Design review of a nanobody against a Desulfurococcaceae HEPN domain protein

The surface covered by this nanobody lay on the helices of a HEPN domain protein from Desulfurococcaceae, where leucines and a valine sat among charged and polar side chains. All structures and binding effects here were computed, and however plausible, none was measured.

Target sequence: MSMEYVDLLRSRAKRYLESALNNLLSNRFDVAIVEAEIASQLALKALIAKIGFEPPRTHMVRQLFSFIIDNRLLPENMLNIIRNYVKKNREKLIILERARIVGQYGASDVDRDEAEIAVNTAREVLGVVEKLWEMVV

Starting nanobody: QVQLQESGGGLVQAGGSLRLSCAASGYTDNIILMGWYRQAPGKEREFVAAIIELGITAYADSVKGRFTISRDNAKNTVYLQMNSLKPEDTAVYYCAASKSLIGEWDYWGQGTQVTVSS

The two are predicted to dock like this:
Amino acid sequence: MSMEYVDLLRSRAKRYLESALNNLLSNRFDVAIVEAEIASQLALKALIAKIGFEPPRTHMVRQLFSFIIDNRLLPENMLNIIRNYVKKNREKLIILERARIVGQYGASDVDRDEAEIAVNTAREVLGVVEKLWEMVV
Amino acid sequence: QVQLQESGGGLVQAGGSLRLSCAASGYTDNIILMGWYRQAPGKEREFVAAIIELGITAYADSVKGRFTISRDNAKNTVYLQMNSLKPEDTAVYYCAASKSLIGEWDYWGQGTQVTVSS
Repeated sequence: MSMEYVDLLRSRAKRYLESALNNLLSNRFDVAIVEAEIASQLALKALIAKIGFEPPRTHMVRQLFSFIIDNRLLPENMLNIIRNYVKKNREKLIILERARIVGQYGASDVDRDEAEIAVNTAREVLGVVEKLWEMVV
Repeated sequence: QVQLQESGGGLVQAGGSLRLSCAASGYTDNIILMGWYRQAPGKEREFVAAIIELGITAYADSVKGRFTISRDNAKNTVYLQMNSLKPEDTAVYYCAASKSLIGEWDYWGQGTQVTVSS
């Protein structure tokens, strides 16, 4: 996978988080949670590609984290950053993983609290990815 | 215990520019969201722009392309560069900060007046 494509995935993840934040602050909660989920999966896929591996096709954020951990794609100190984050934030990550489907079903209103959890969790996921990005040489 | 201090407001002619600054002091380690709101006389306070870490920004539709929010992490300062100002931009501008994206802005500045004359 080319570094050009890796950089494209990273920049798309950031643009989706920007759009999610804008929609959250504009009270468009259903769109915000969909974009938060997209931002998170793209960020993790970009990291996997930066390490030199083909990202798995799953959209599930925890499965993407597990792919990195279970295949030991990073040094142990970096894997521990991921393990600690996932362990502490399991419930928020489940909410984020469901956000695309919840927003796309369209029949139920997404409330502000749900949207804020999803967008904030996406912010945290991108923060973890950025921290690891700086450590991968 | 965060204090927000705005500066840079004033009177400017339509088409002109102003740069607002908001310096954050106190216990700022927990602040993840900073932004600007404005309130014109007789109107509700409205969102203008926000920024979080990683340089991620958001803007109200009415200011996109004219206003730019930025942050200097070393100074704990957020800026709002306002270009192509219109009389409709006349308002008190408030800096705000939050420890989370959840619902409520925890800290507000006292506001700075921006007046755009025609």

Numbering is sequential along each chain and follows no antibody scheme. Initially, the binder's CDR2 spanned target residues from Lys14 to Asn22 and from Arg123 to Glu130. CDR1 met target Arg123, CDR3 met Glu116, Val119 and Asn120, and framework Phe47 rested on target Leu25.

The first variant put valine in place of Leu101, a CDR3 residue that lay against target Val119 and Asn120. Swapped into the starting baseline, it was predicted to impair binding severely. No reliable pose emerged, so the idea that valine was too small for the site remained an inference.

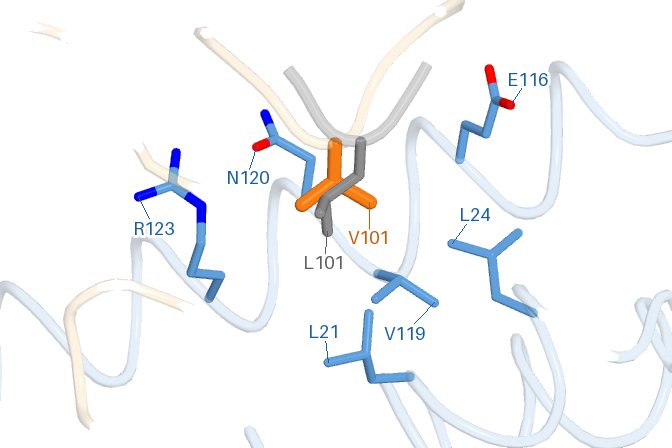
Valine (orange) in place of Leu101 (gray), with target Leu21, Leu24, Glu116, Val119, Asn120 and Arg123 (blue). Throughout, dashed lines are the polar contacts of just the one model drawn; the discussion ignores those that don't recur across predictions.

Next came asparagine in place of Ile32, isoleucine in place of Leu54, valine in place of Ile56 and alanine in place of Gly103. On the target, Ile32 had touched Arg123, Leu54 had reached Leu126 and Glu130, Ile56 had covered Lys14, Leu17 and Glu18, and Gly103 had made a backbone hydrogen bond with Glu116. This variant's modelled binding was weaker than the baseline's. The new CDR2 residues missed target Glu130 and Lys14, suggesting insufficient reach, though no mutation was isolated.

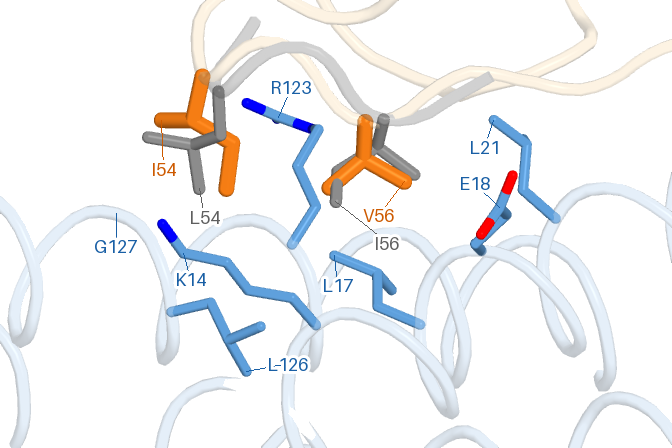
Valine in place of Ile56 and isoleucine in place of Leu54, with target Lys14, Leu17, Glu18 and Leu126.

Isoleucine in place of Leu101 revisited the contact with target Val119 and Asn120. The predicted result was an improvement, and it became the baseline. Ile101 met target Leu21, Leu24, Glu116 and Asn120, while binder Leu33 and Ile102 also gained leucine contacts. Keeping leucine's volume with different branching probably seated the loop better on this hydrophobic patch.

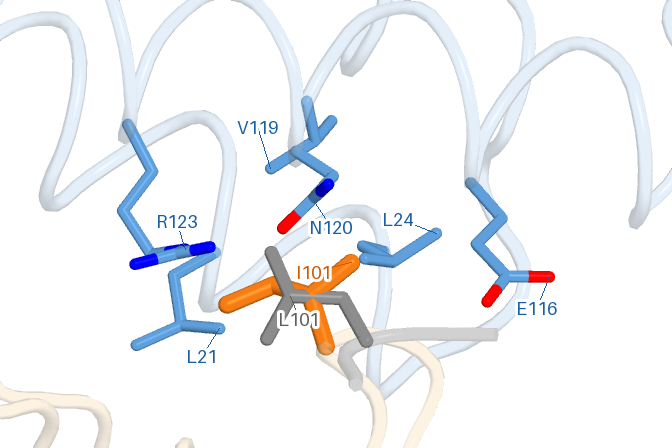
Isoleucine in place of Leu101, with target Leu21, Leu24, Glu116 and Asn120.

Tryptophan in place of Ile52 enlarged a CDR2 residue that leaned on target Arg123. The mutation greatly weakened predicted binding. The complex could not be modelled with confidence, perhaps because the indole had no room between the proteins.

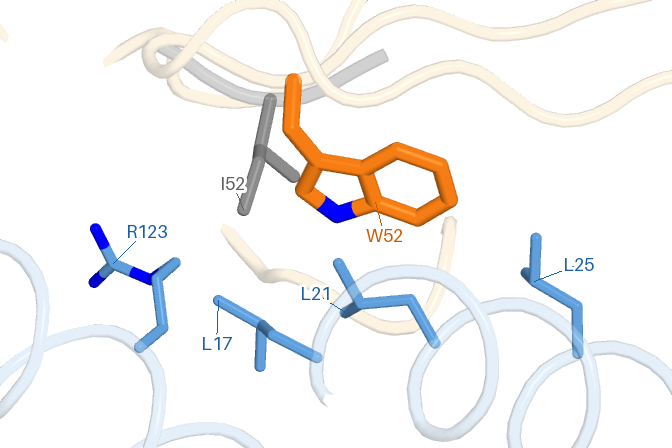
Tryptophan in place of Ile52, with target Leu17, Leu21, Leu25 and Arg123.

Arginine in place of Ile102 changed a CDR3 side chain touching target Leu24, Arg112 and Glu116. Introduced into the baseline, it impaired computed binding. The arginine formed salt bridges with target Asp113 and Glu116 and a backbone hydrogen bond with Arg112, but left Leu24. Lost hydrophobic contact and repulsion from target Arg112 may have outweighed the new bonds.

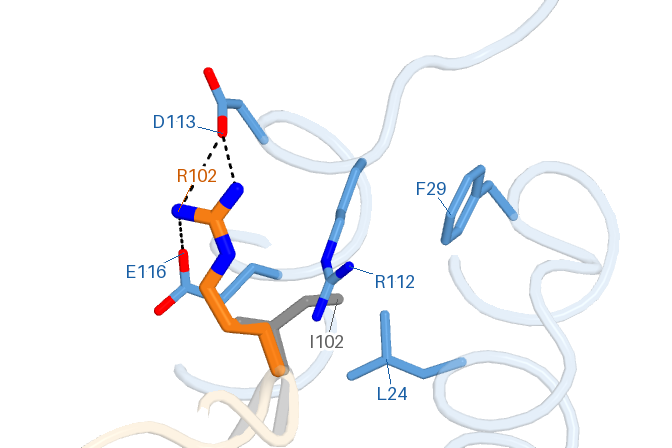
Arginine in place of Ile102, with target Leu24, Arg112, Asp113 and Glu116.

In CDR1, threonine in place of Ile32 altered another neighbour of target Arg123. Binding for this variant was predicted to be far weaker than the baseline's. Thr32 kept the contact, but binder Leu33 and Ile101 both lost target Leu21, and Ile101 also lost Leu24. The larger, nonpolar isoleucine may have helped hold both loops in position.

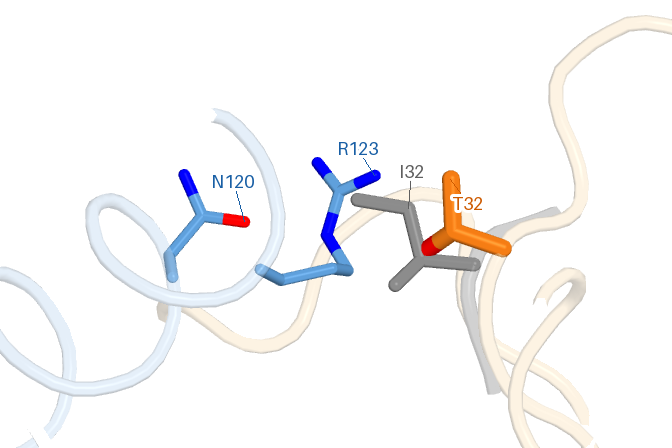
Threonine in place of Ile32, with target Asn120 and Arg123.

Another variant combined alanine in place of Thr57, valine in place of Ser100, leucine in place of Ile101 and arginine in place of Glu104. Thr57 had hydrogen bonded to target Glu18, and Ile101 had met Leu21, Leu24, Glu116 and Asn120. Ser100 and Glu104 had only grazed target Glu116 and Arg112, respectively. In sum, the prediction was a setback. The hydrogen bond disappeared, and Leu101 settled on target Val119, Asn120 and Arg123. Undoing the earlier isoleucine gain probably contributed.

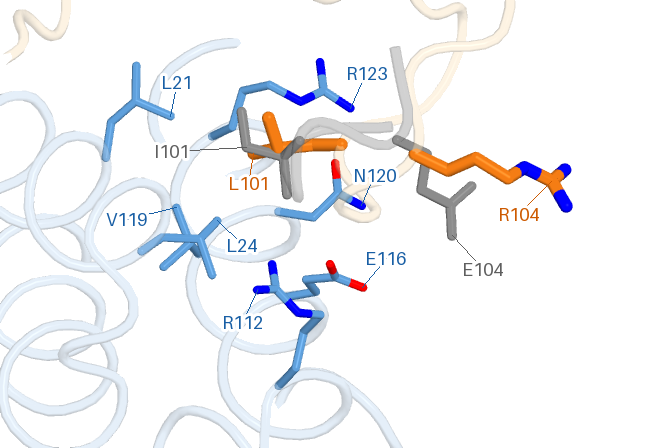
Leucine in place of Ile101 and arginine in place of Glu104, with target Leu21, Leu24, Arg112 and Val119.

Tyrosine in place of Thr57, glutamine in place of Ala58, threonine in place of Tyr59 and tryptophan in place of Gly103 came together. Thr57 had bonded to target Glu18 and Ala58 had sat against Leu21 and Asn22, while the other two made only glancing contacts. The set sharply weakened modelled binding. Tyr57 lost the bond, Gln58 lost target Leu21, and Trp103 reached target Leu25. Added bulk may have disturbed a close fit, though no single cause could be assigned.

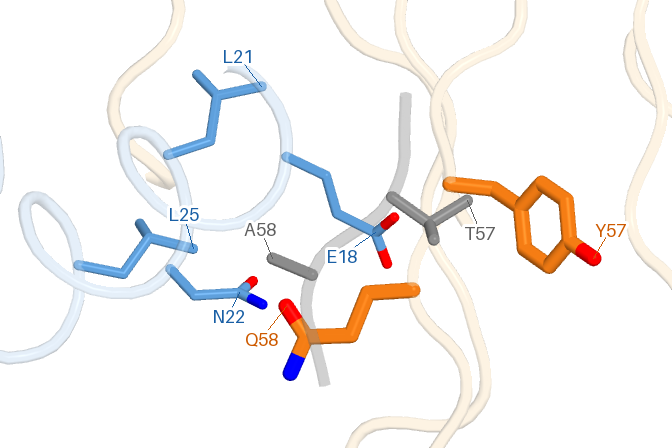
Glutamine in place of Ala58 and tyrosine in place of Thr57, with target Glu18, Leu21, Asn22 and Leu25.

The next variant carried proline in place of Leu54, isoleucine in place of Thr57, glutamate in place of Tyr59 and valine in place of Ile102. On the target, Leu54 had touched Leu126, Thr57 had bonded to Glu18, Tyr59 had brushed Asn22, and Ile102 had met Leu24, Arg112 and Glu116. Placed in the baseline, these mutations badly impaired predicted binding. Pro54 made no lasting contact, Ile57 lacked the hydrogen bond, and Val102 kept only target Glu116. New backbone bonds to target Asn22 and Glu116 apparently could not compensate.

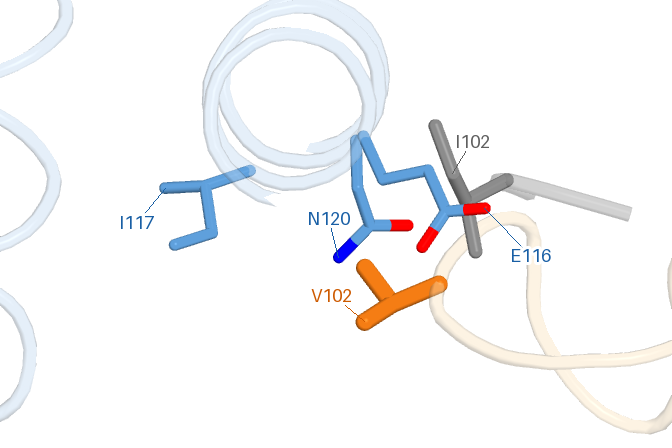
Valine in place of Ile102, with the old binder overlaid on the new pose beside target Glu116, Ile117 and Asn120.

Phenylalanine in place of Leu33 changed a CDR1 residue resting on target Leu21. This variant's computed binding was stronger than the baseline's, and it was carried forward. Phe33 met target Leu25, binder Ile52 regained Leu21, and binder Leu54 regained Glu130. Ile101 traded target Leu21, Leu24 and Glu116 for Val119. The broad ring plausibly suited the exposed leucine surface, although the accompanying shifts may also have mattered.

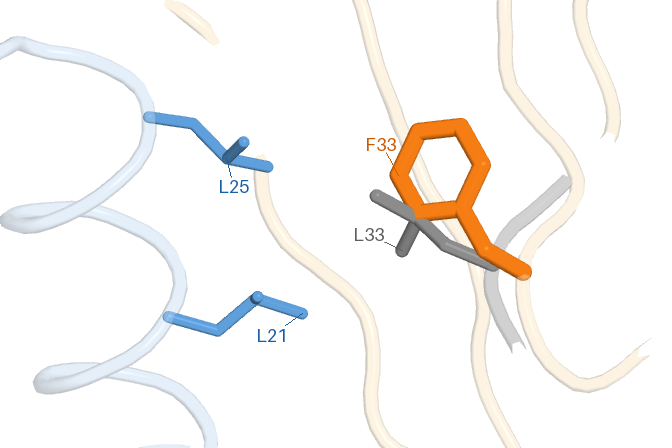
Phenylalanine in place of Leu33, with target Leu21 and Leu25.

Tryptophan in place of Glu53 was then combined with isoleucine in place of Leu54, phenylalanine in place of Tyr59 and tyrosine in place of Ile102. The old residues had supplied, in order, a salt bridge to target Arg123, contact with Leu126 and Glu130, a backbone hydrogen bond to Asn22, and contact with Glu116 and Asn120. The predicted result was a large setback. Without a dependable pose, the removed charge and two bulky rings were only possible explanations.

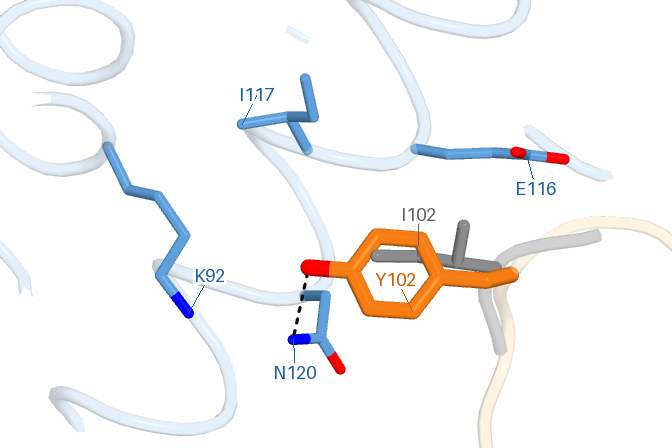
Tyrosine in place of Ile102, with target Lys92, Glu116, Ile117 and Asn120.

Leucine in place of Glu104 changed a CDR3 residue that had no consistent target contact. It weakened predicted binding. Leu104 merely skimmed target Leu24, Leu25 and Glu116, and binder Tyr59 lost its bond to Asn22. A hydrophobic side chain left mostly exposed probably offered little in return.

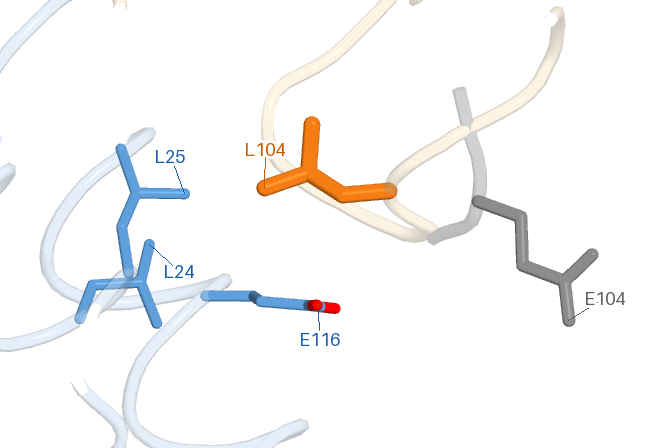
Leucine in place of Glu104, with target Leu24, Leu25 and Glu116.

A further variant had leucine in place of Ile52, glutamine in place of Glu53, tryptophan in place of Tyr59 and serine in place of Gly103. Ile52 had touched target Leu21 and Arg123, Glu53 had paired with Arg123, and the other two had made backbone bonds to Asn22 and Glu116. Added to the baseline, the set greatly impaired modelled binding. Most of these contacts survived and Ser103 added some, but Gln53 disengaged. The missing salt bridge was a likely contributor, though never tested alone.

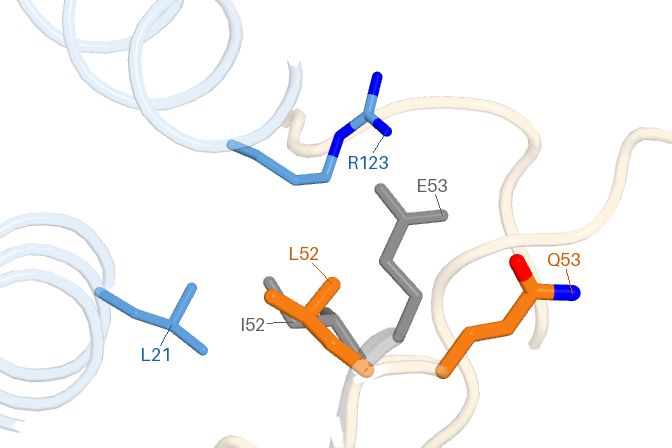
Leucine in place of Ile52 and glutamine in place of Glu53, with target Leu21 and Arg123.

Glutamate in place of Ser100 added charge at a CDR3 position without a stable target partner. Binding of this variant was computed to be weaker than the baseline's. Glu100 gained a backbone hydrogen bond to target Arg123, but binder Ile101 lost Val119 and binder Ile102 lost Glu116. Binder Glu104 also approached target Glu116, suggesting that a loop shift brought like charges together.

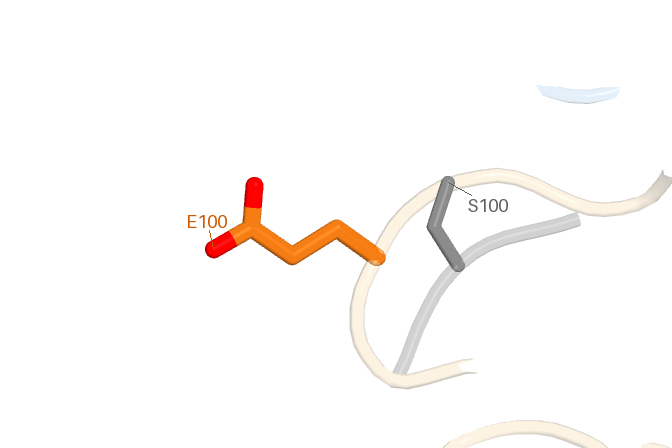
Glutamate in place of Ser100, with no target residue near enough to draw.

Glutamate in place of Ser100 returned alongside aspartate in place of Glu53, threonine in place of Ile102 and proline in place of Gly103. Ser100 had lacked a partner, Glu53 had paired with target Arg123, Ile102 had touched target Glu116 and Asn120, and Gly103 had bonded to Glu116. Altogether, the prediction was an improvement, and this became the baseline. Asp53 kept the salt bridge, Thr102 hydrogen bonded to target Glu116, Pro103 lay against target Arg112, and Glu100 grazed target Asn120. Proline may have steadied the loop while threonine suited its polar surroundings, but the gain belonged to the combination.

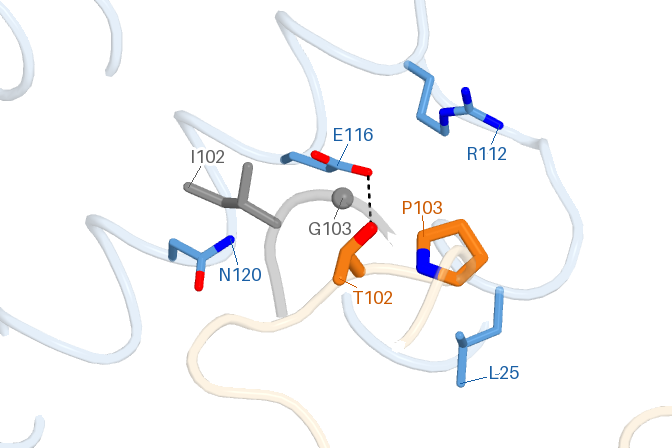
Threonine in place of Ile102 and proline in place of Gly103, with target Leu25, Arg112, Glu116 and Asn120.

That variant was the best overall, with a confidently modelled interface and predicted binding far better than at the start. It carried Phe33, Asp53, Glu100, Ile101, Thr102 and Pro103.

Final nanobody: QVQLQESGGGLVQAGGSLRLSCAASGYTDNIIFMGWYRQAPGKEREFVAAIIDLGITAYADSVKGRFTISRDNAKNTVYLQMNSLKPEDTAVYYCAASKEITPEWDYWGQGTQVTVSS

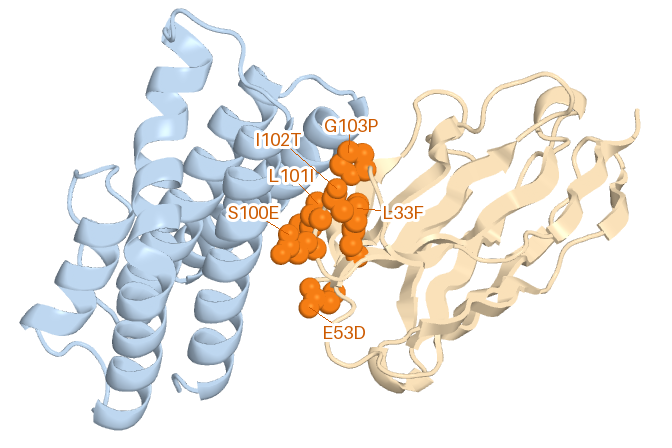
The final complex, with the target pale blue, the binder pale orange and the side chains changed from the start as orange spheres.

The predictions favored hydrophobic cover over the target's central patch, most clearly phenylalanine at binder position 33, against target Leu21 and Leu25, and isoleucine at 101, against target Val119, Asn120 and Arg123. Target Arg123 was best served by isoleucines at binder positions 32 and 52 and an acid at 53. The best design also kept nonpolar Phe47, Leu54 and Ile56, small Thr57 and Ala58, and the backbone bond from Tyr59 to target Asn22. At the charged edge formed by target Arg112 and Glu116, the models favored binder Thr102 and Pro103 as part of a set, with Glu104 retained to pair with Arg112.

As single mutations in the binder, the predictions disfavored valine at 101, threonine at 32, tryptophan at 52, arginine at 102, leucine at 104 and glutamate at 100. They also argued, less specifically, against combinations that removed the acid at 53 or replaced Leu54 or Thr57.